Designing a nanobody against an ArsR/SmtB family transcription factor

The target is an ArsR/SmtB family transcription factor from Bacillales, possibly a single domain of it: MNENIAKIASLISDTSRATILVHLMDGRAHPATKLAHVAKIKPQTASFHLNKLYEAQIVEVEKHGRHRYYKLTNHELAESLEKLLYIAPCEPIRSFKQAKANKKIQY

The starting nanobody, numbered sequentially along its chain, is: QVQLVESVGGLVQPGDSLRLSCAASGPTFDYYSYAWFRQVPGKEREFVSHIGVYGTTVYADSVEGRFTISRDSAKRTVYLQMNTLAPEDTAAYYCAAARRIIEDGRVVLLISSWGQGTLVTVSS

A model of the two together, with the target as the first chain:
């Protein structure tokens, strides 16, 4: 049985997957291409991570035309992730304009 | 962009309570976290409190135990309940719509928009 806390922790310990999950915490569905850009990884690598999260039932996939959108659907996990984020030191406040200039994709 | 409008502040006496509200326009209220900041003239904006998308709260040490942040999705409004006010709490208070993100392995608070600010004066 693979329902232990170590498996859940391993799914969120990867830097790319953690970045993707945090971006999905706004509760909206996001296209895989934007998630790849947010995590600064290739589309194929992003698909690999998203499939791992989907198979673990952490995200759902929605098809909108020819594009796949991913959404965080486990509210208990989302709440737990938020608390973990609030434990981590938070960098100084950044303007939306500055953050947008630092990223290659739109939010 | 979400637009934010703070309630009118006020002039109060030490020990009084005051509740600020911040109304958010548009359908995206639930997608943001929200923060309160304050600024005394001639000083930098100072963090006061933050409430996450899922309700996690954080307070500056100077206000913890006295101030309470909350959010109401039905009213699309964020509140700051300020109890046991002291002259040191005199400032312009600003609400902000924000998100915590991970950027280059670090947690960053990204501010999407600011309210216009509202003055709270605590005088003896």
């Amino acid at each position: 049985m693979n329902e232990n806390i170590a498996k859940i922790a391993s799914l969120i310990s990867d830097t790319s997957r953690a970045t993707i999950l945090v971006h999905l915490m706004d509760g909206r569905a996001h296209p895989a291409t934007k998630l790849a850009h947010v995590a600064k990884i290739k589309p194929q690598t992003a698909s690999f991570h998203l499939n791992k999260l989907y198979e673990a039932q952490i995200v759902e996939v929605e098809k909108h035309g020819r594009h796949r959108y991913y959404k965080l659907t486990n509210h208990e996990l989302a709440e737990s992730l938020e608390k973990l984020l609030y434990i981590a030191p938070c960098e100084p406040i950044r303007s939306f304009k500055q953050a947008k200039a630092n990223k290659k994709i739109q939010y | 962009q979400v637009q934010l409008v703070e309630s009118v502040g006020g002039l109060v006496q030490p020990g009084d309570s005051l509740r600020l509200s911040c109304a958010a326009s548009g359908p995206t209220f639930d997608y943001y976290s929200y923060a309160w900041f304050r600024q005394v003239p001639g000083k930098e904006r100072e963090f006061v409190s933050h409430i996450g998308v899922y309700g996690t709260t954080v307070y500056a040490d100077s206000v913890e135990g006295r101030f309470t942040i909350s959010r109401d999705s039905a009213k699309r409004t964020v509140y700051l309940q300020m109890n046991t006010l002291a002259p040191e709490d005199t400032a312009a208070y600003y609400c902000a719509a924000a998100r915590r993100i991970i950027e280059d392995g670090r947690v960053v608070l990204l501010i999407s928009s600011w309210g216009q600010g509202t003055l709270v004066t605590v005088s003896s």

None of these binders was made or assayed, so every structure and binding effect is a prediction.

Round 1 introduces V53->N/I102->L, and predicted affinity increases. In CDR2, N53 keeps the backbone hydrogen bond that valine made to target E82. In CDR3, L102 still rests on the target's helical residues A18, V22 and L85 and also reaches T19, although binder Y31 loses touch with target D26. Leucine may fit this largely nonpolar patch better, but the two mutations cannot be credited separately. Both are carried forward in the parent sequence, the best design so far.

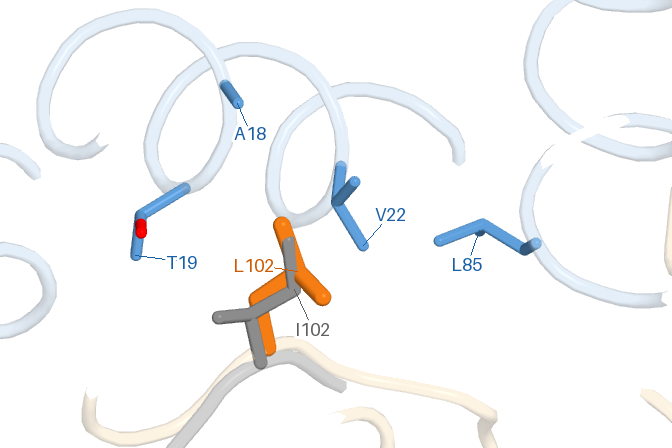
I102->L beside target A18, T19, V22 and L85, with the old side chain in gray, the new one in orange and target residues in blue. Dashes in these pictures mark polar contacts in a single prediction; the text counts only contacts that most of the models share.

Round 2 tries V108->G in CDR3, and predicted affinity is about the same. Valine lay against E91 and R94 in a target loop, whereas glycine makes no lasting contact. Binder E103 also loses its salt bridge to R94, and binder V107 its backbone hydrogen bond to E91. These loop contacts seem to contribute little here. The parent sequence stays.

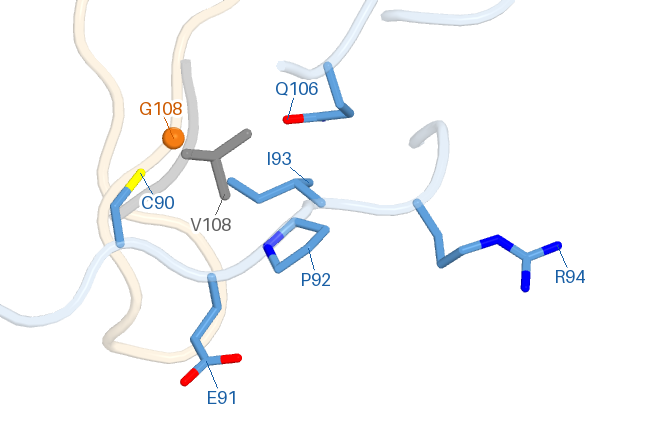
V108->G near target E91, P92, I93 and R94.

In round 3, H50->I/Y54->V in CDR2 is predicted to weaken binding. I50 still touches target Y86 but cannot hydrogen-bond to it as histidine did. Y54 donated a hydrogen bond to the backbone of target M25 and nestled among M25, A78, E79 and E82; the shorter valine reaches only the glutamates. Binder R99 also loses its salt bridge to target D26. Either mutation could be responsible, and neither is kept.

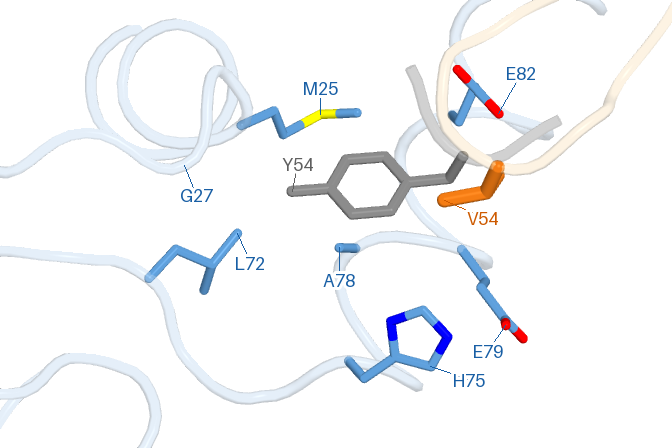
Y54->V among target M25, A78, E79 and E82.

Round 4 makes R100->Q in CDR3, and the predicted effect is positive. Arginine lay against target Y86 and C90, while glutamine hydrogen-bonds to target E82 and Y86. Its amide can both donate and accept hydrogen bonds, which plausibly suits this pair. The pose shifts too: binder I111 and W114 gain contacts with target F96 and Q98, respectively, while binder H50 and G52 give up contacts with Y86. The gain may therefore extend beyond the mutated site. Q100 joins the parent sequence.

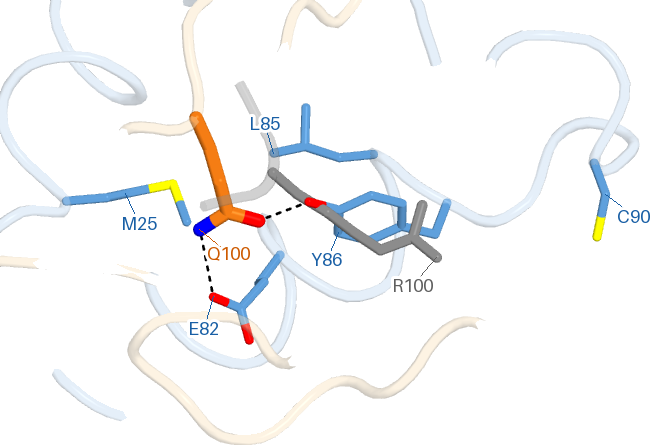
R100->Q with target E82, L85, Y86 and C90.

With R99->Y in round 5, predicted affinity holds level. This CDR3 arginine hydrogen-bonded to target H23 and formed a salt bridge with D26, but also sat near the positively charged target R28. Tyrosine instead lies against target Y107 and hydrogen-bonds to its backbone. The new contacts and the relief from repulsion may offset the lost bonds. The parent sequence retains arginine.

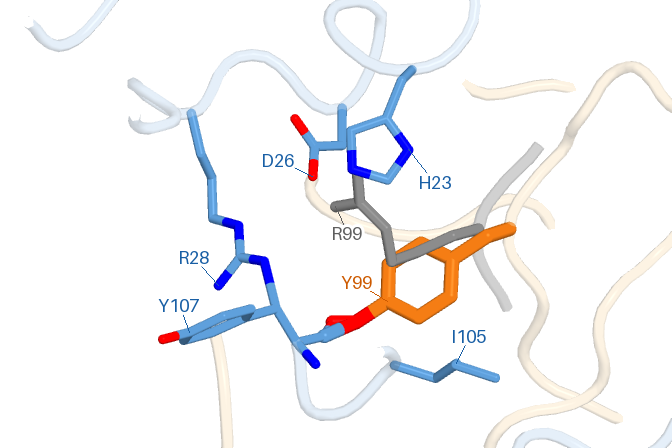
R99->Y near target H23, D26, R28 and Y107.

Round 6 combines Y31->N/L102->G, and predicted affinity decreases. In CDR1, N31 adds hydrogen bonds to target R28 and the backbone of D26. G102 makes a backbone hydrogen bond to target H23 but has no side chain to cover A18, T19 and V22, and the pose moves. Uncovering that patch may cost more than the polar contacts return, though neither mutation is tested alone. Both are discarded.

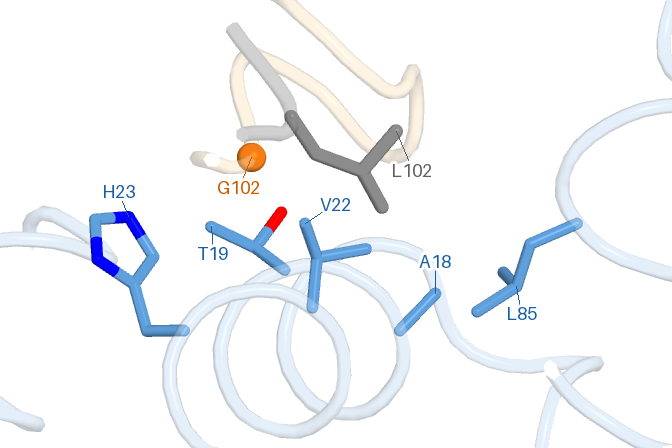
L102->G beside target A18, T19, V22 and H23.

For Y54->F/R106->Y in round 7, the predicted effect is neutral. F54 lacks the hydroxyl that bonded to target M25, but its ring keeps tyrosine's packing and adds target H75. In CDR3, Y106 touches target R94, where arginine had no stable partner. Unless one mutation masks the other, the ring at position 54 appears to matter more than the hydroxyl. The parent sequence is unchanged.

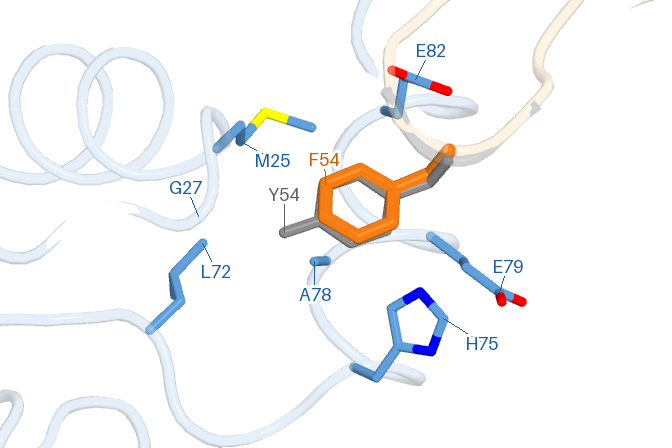
Y54->F among target M25, H75, A78, E79 and E82.

Round 8 pairs R99->K/L102->I and leaves predicted binding essentially unchanged. K99 keeps the salt bridge to target D26, lies against H23 and bonds to its backbone, without arginine's close approach to R28. I102 holds on to target V22 but loses A18 and T19. A gain at one site may cancel a loss at the other, and the pair is not adopted.

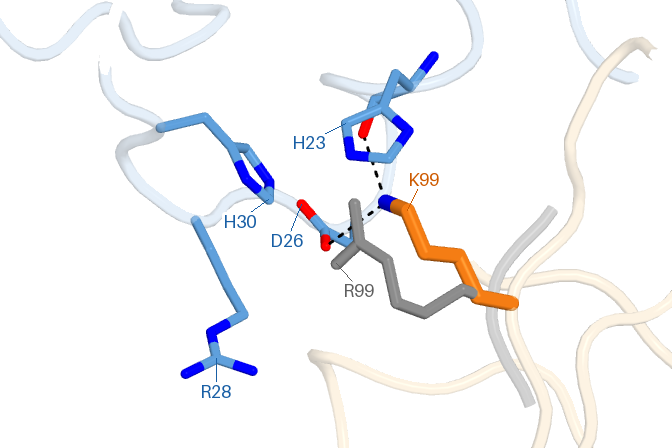
R99->K near target H23, D26 and R28.

Round 9 tests Y54->N alone, and the predicted effect is strongly negative. No reliable pose emerges, so the new contacts cannot be described. A small polar side chain probably cannot fill the space that tyrosine occupied between target M25 and the helix carrying A78, E79 and E82. Y54 stays.

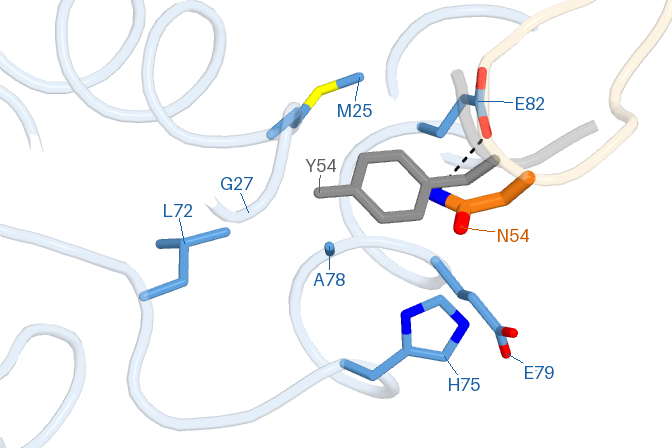
Y54->N at the site lined by target M25, A78, E79 and E82.

In round 10, Y54->W/L102->Y lowers predicted affinity. W54 preserves tyrosine's contacts, including the hydrogen bond to target M25, and extends to L72 and H75. Y102 covers target A18, T19 and V22 as leucine did. However, the pose shifts and binder Q100 no longer presses against target E82. One or both larger rings may be hard to accommodate, so extra contacts need not mean a better fit. Neither is kept.

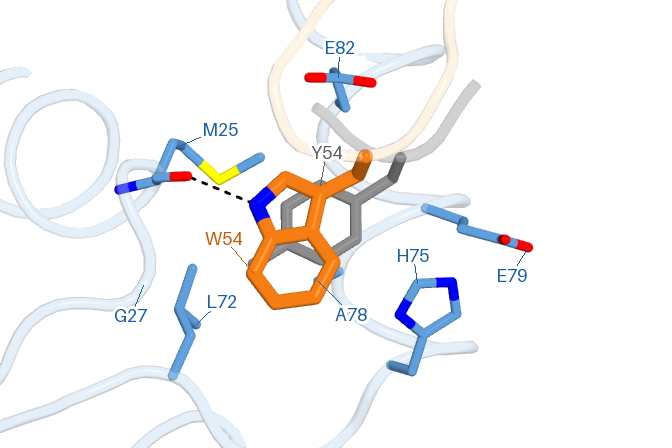
Y54->W among target M25, L72, H75, A78 and E82.

Round 11 brings R99->K/R106->S, which is predicted to strengthen binding. K99 again engages target H23 and D26 while staying clear of R28. S106 touches target R94, and binder H50 gains contact with target I93. Unlike round 8, this design keeps L102. Removing an arginine from near each of two target arginines may ease repulsion, although the share of each mutation is unknown. Both enter the parent sequence.

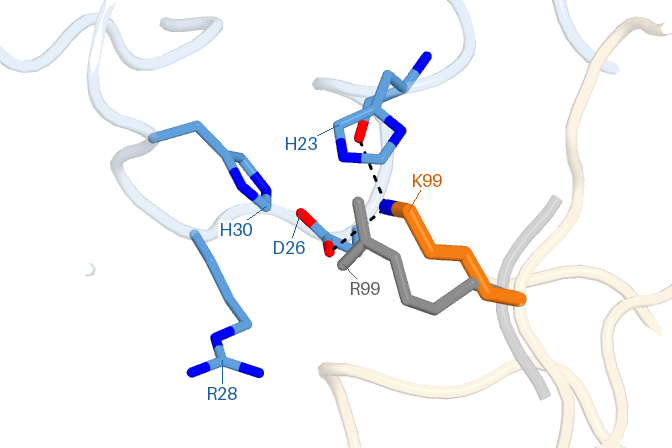
R99->K beside target H23, D26, R28 and H30.

Round 12 places G52->F in CDR2, and predicted affinity decreases sharply. Glycine only grazed target E82, and phenylalanine now presses against it. Meanwhile, binder Q100 loses its hydrogen bond to E82, and binder K99 its bond to the backbone of target H23. The ring probably crowds a spot that the surrounding interactions need left clear. Glycine remains.

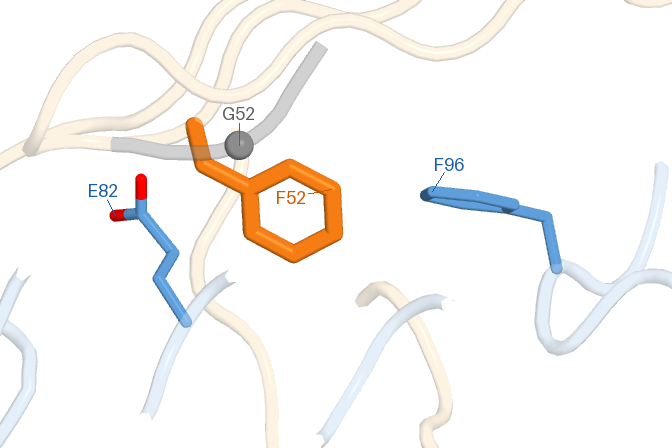
G52->F with target E82 and F96.

T56->I, the CDR2 mutation of round 13, makes little difference to predicted affinity. Isoleucine keeps the backbone hydrogen bond to target E82 and the packing on E82 and K83, but loses threonine's side-chain bond to E82 and its contact with Y86. The hydroxyl thus seems dispensable. The parent sequence keeps T56.

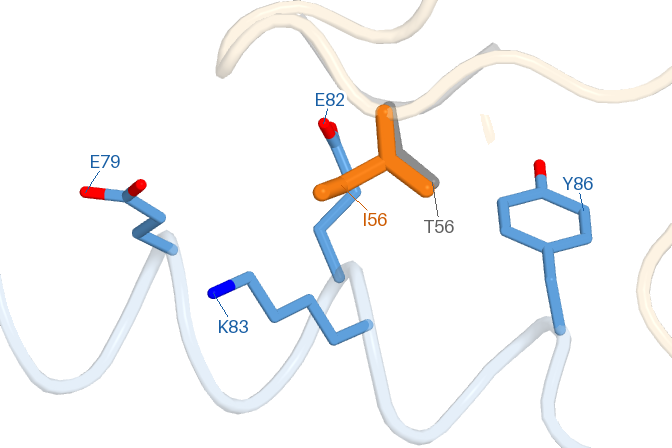
T56->I beside target E82, K83 and Y86.

Round 14 tries I101->L in CDR3, with no appreciable change in predicted binding. Both side chains only brush target V22 and H23, which may explain the tolerance, even though binder L102 loses contact with target L85. The mutation is not carried forward.

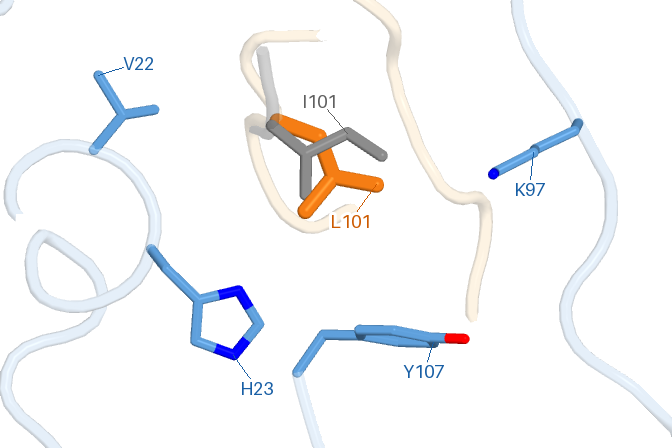
I101->L near target V22 and H23.

In round 15, Y54->V/I111->F has a negative predicted effect. Valine again loses target M25. In CDR3, I111 lay against target F96 and made backbone hydrogen bonds to K97, Q98 and A99, along a short target strand and just beyond it. F111 touches only A99, and the pose shifts. Both sites lose contacts, so either could account for the decline. The parent sequence stands.

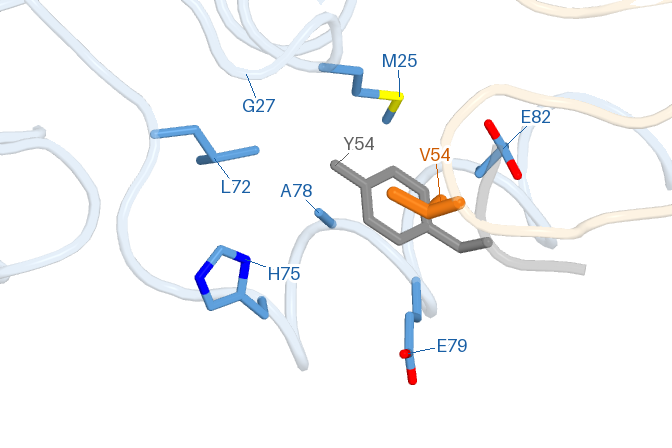
Y54->V with target M25, A78, E79 and E82.

Round 16 introduces D30->N/L109->W, and weaker binding is predicted. Position 30 in CDR1 hardly reaches target D26 with either residue. In CDR3, L109 sat against target I93 and F96 and paired its backbone with S95 and K97. Tryptophan touches target Y86, S95 and F96 but loses that pairing, which makes it the likelier cause, though it is not tested alone. Both mutations are dropped.

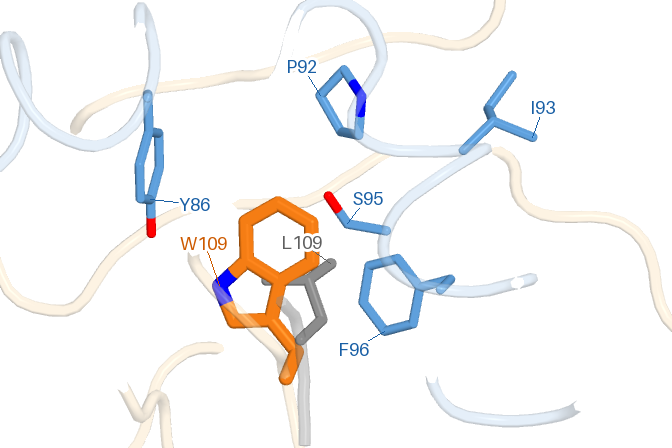
L109->W among target Y86, I93, S95 and F96.

With Q100->M in round 17, predicted affinity falls. Methionine lies against target L85 and Y86 but cannot replace glutamine's hydrogen bonds to E82 and Y86. Arginine also lacked these bonds, which supports the inference that the amide's polar fit is what matters here. Q100 is retained.

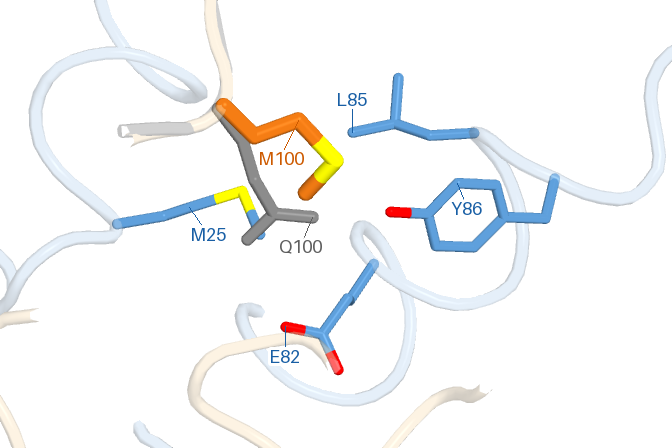
Q100->M beside target E82, L85 and Y86.

Round 18 makes K99->R/L109->P, which is predicted to weaken binding greatly. R99 sits near target R28 without lysine's bonds to H23 and D26. Proline has no backbone NH to donate, and P109 loses the pairing with target S95 and the contact with I93, while keeping K97 and F96. Binder Q100 also lets go of target E82. Since earlier parent sequences tolerated R99, proline is the stronger suspect. Neither mutation is kept.

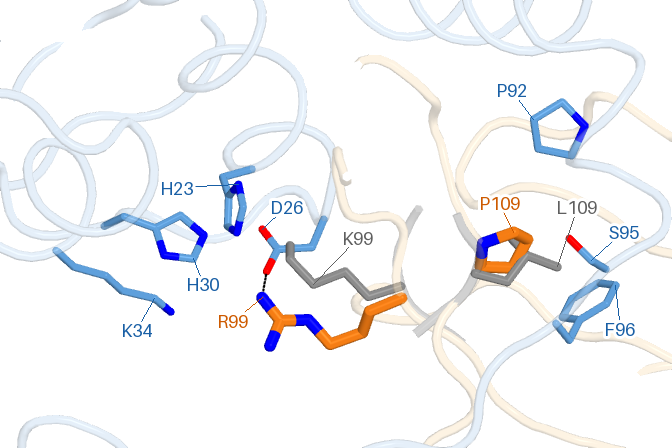
K99->R/L109->P with target H23, D26, S95 and F96.

In round 19, V58->A/S112->W decreases predicted affinity. In CDR2, alanine keeps target Y86 but cannot reach P92 and I93 as valine did. In CDR3, W112 lies against target A99, K103 and Q106, where serine made only glancing contacts. Binder Q100, however, loses its hydrogen bonds to target E82 and Y86. These losses may outweigh the new packing, but cannot be assigned to one mutation. The parent sequence is unchanged.

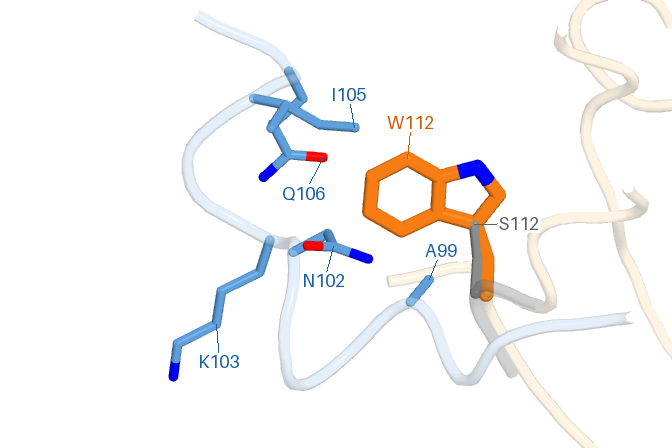
S112->W near target A99, K103 and Q106.

The best design overall comes from round 11 and carries V53->N/R99->K/R100->Q/I102->L/R106->S. Its interface is modelled with confidence, and it is predicted to bind far more strongly than the starting nanobody.

Its sequence is: QVQLVESVGGLVQPGDSLRLSCAASGPTFDYYSYAWFRQVPGKEREFVSHIGNYGTTVYADSVEGRFTISRDSAKRTVYLQMNTLAPEDTAAYYCAAAKQILEDGSVVLLISSWGQGTLVTVSS

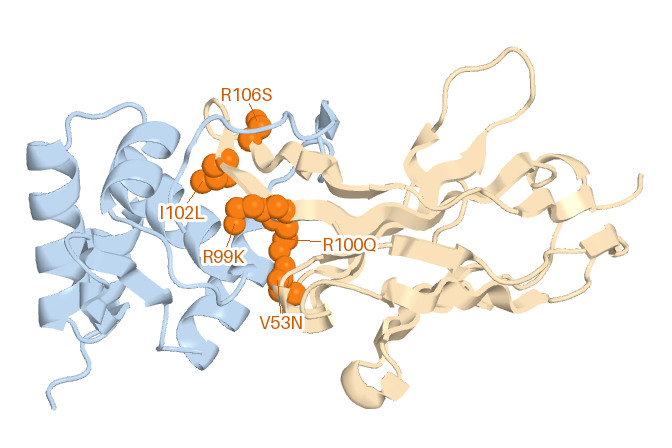
The final complex, with the target in pale blue, the binder in pale orange and side chains that differ from the start as orange spheres.

Against this target, the predictions favor a binder that surrounds target E82 with backbone hydrogen bonds from CDR2 and links it to Y86 through a glutamine at binder position 100. They favor tyrosine or phenylalanine at position 54 beside target M25, and room left by glycine at 52. On the target helix running from A18 to D26, leucine at binder position 102 suits the nonpolar patch, and lysine at 99 pairs with D26 while avoiding R28, though both were adopted alongside other mutations. Binder L109 and I111 are best kept for their backbone pairing along target S95 to A99, as is binder V58 against target P92 and I93.

Binder positions 56, 101 and 108 tolerate the substitutions tried. The predictions argue against bulk at 52, a small side chain at 54 and a nonpolar replacement at 100. Less certainly, because the evidence comes from paired mutations, they also disfavor glycine at 102, large rings at 109 or 111, and proline at 109.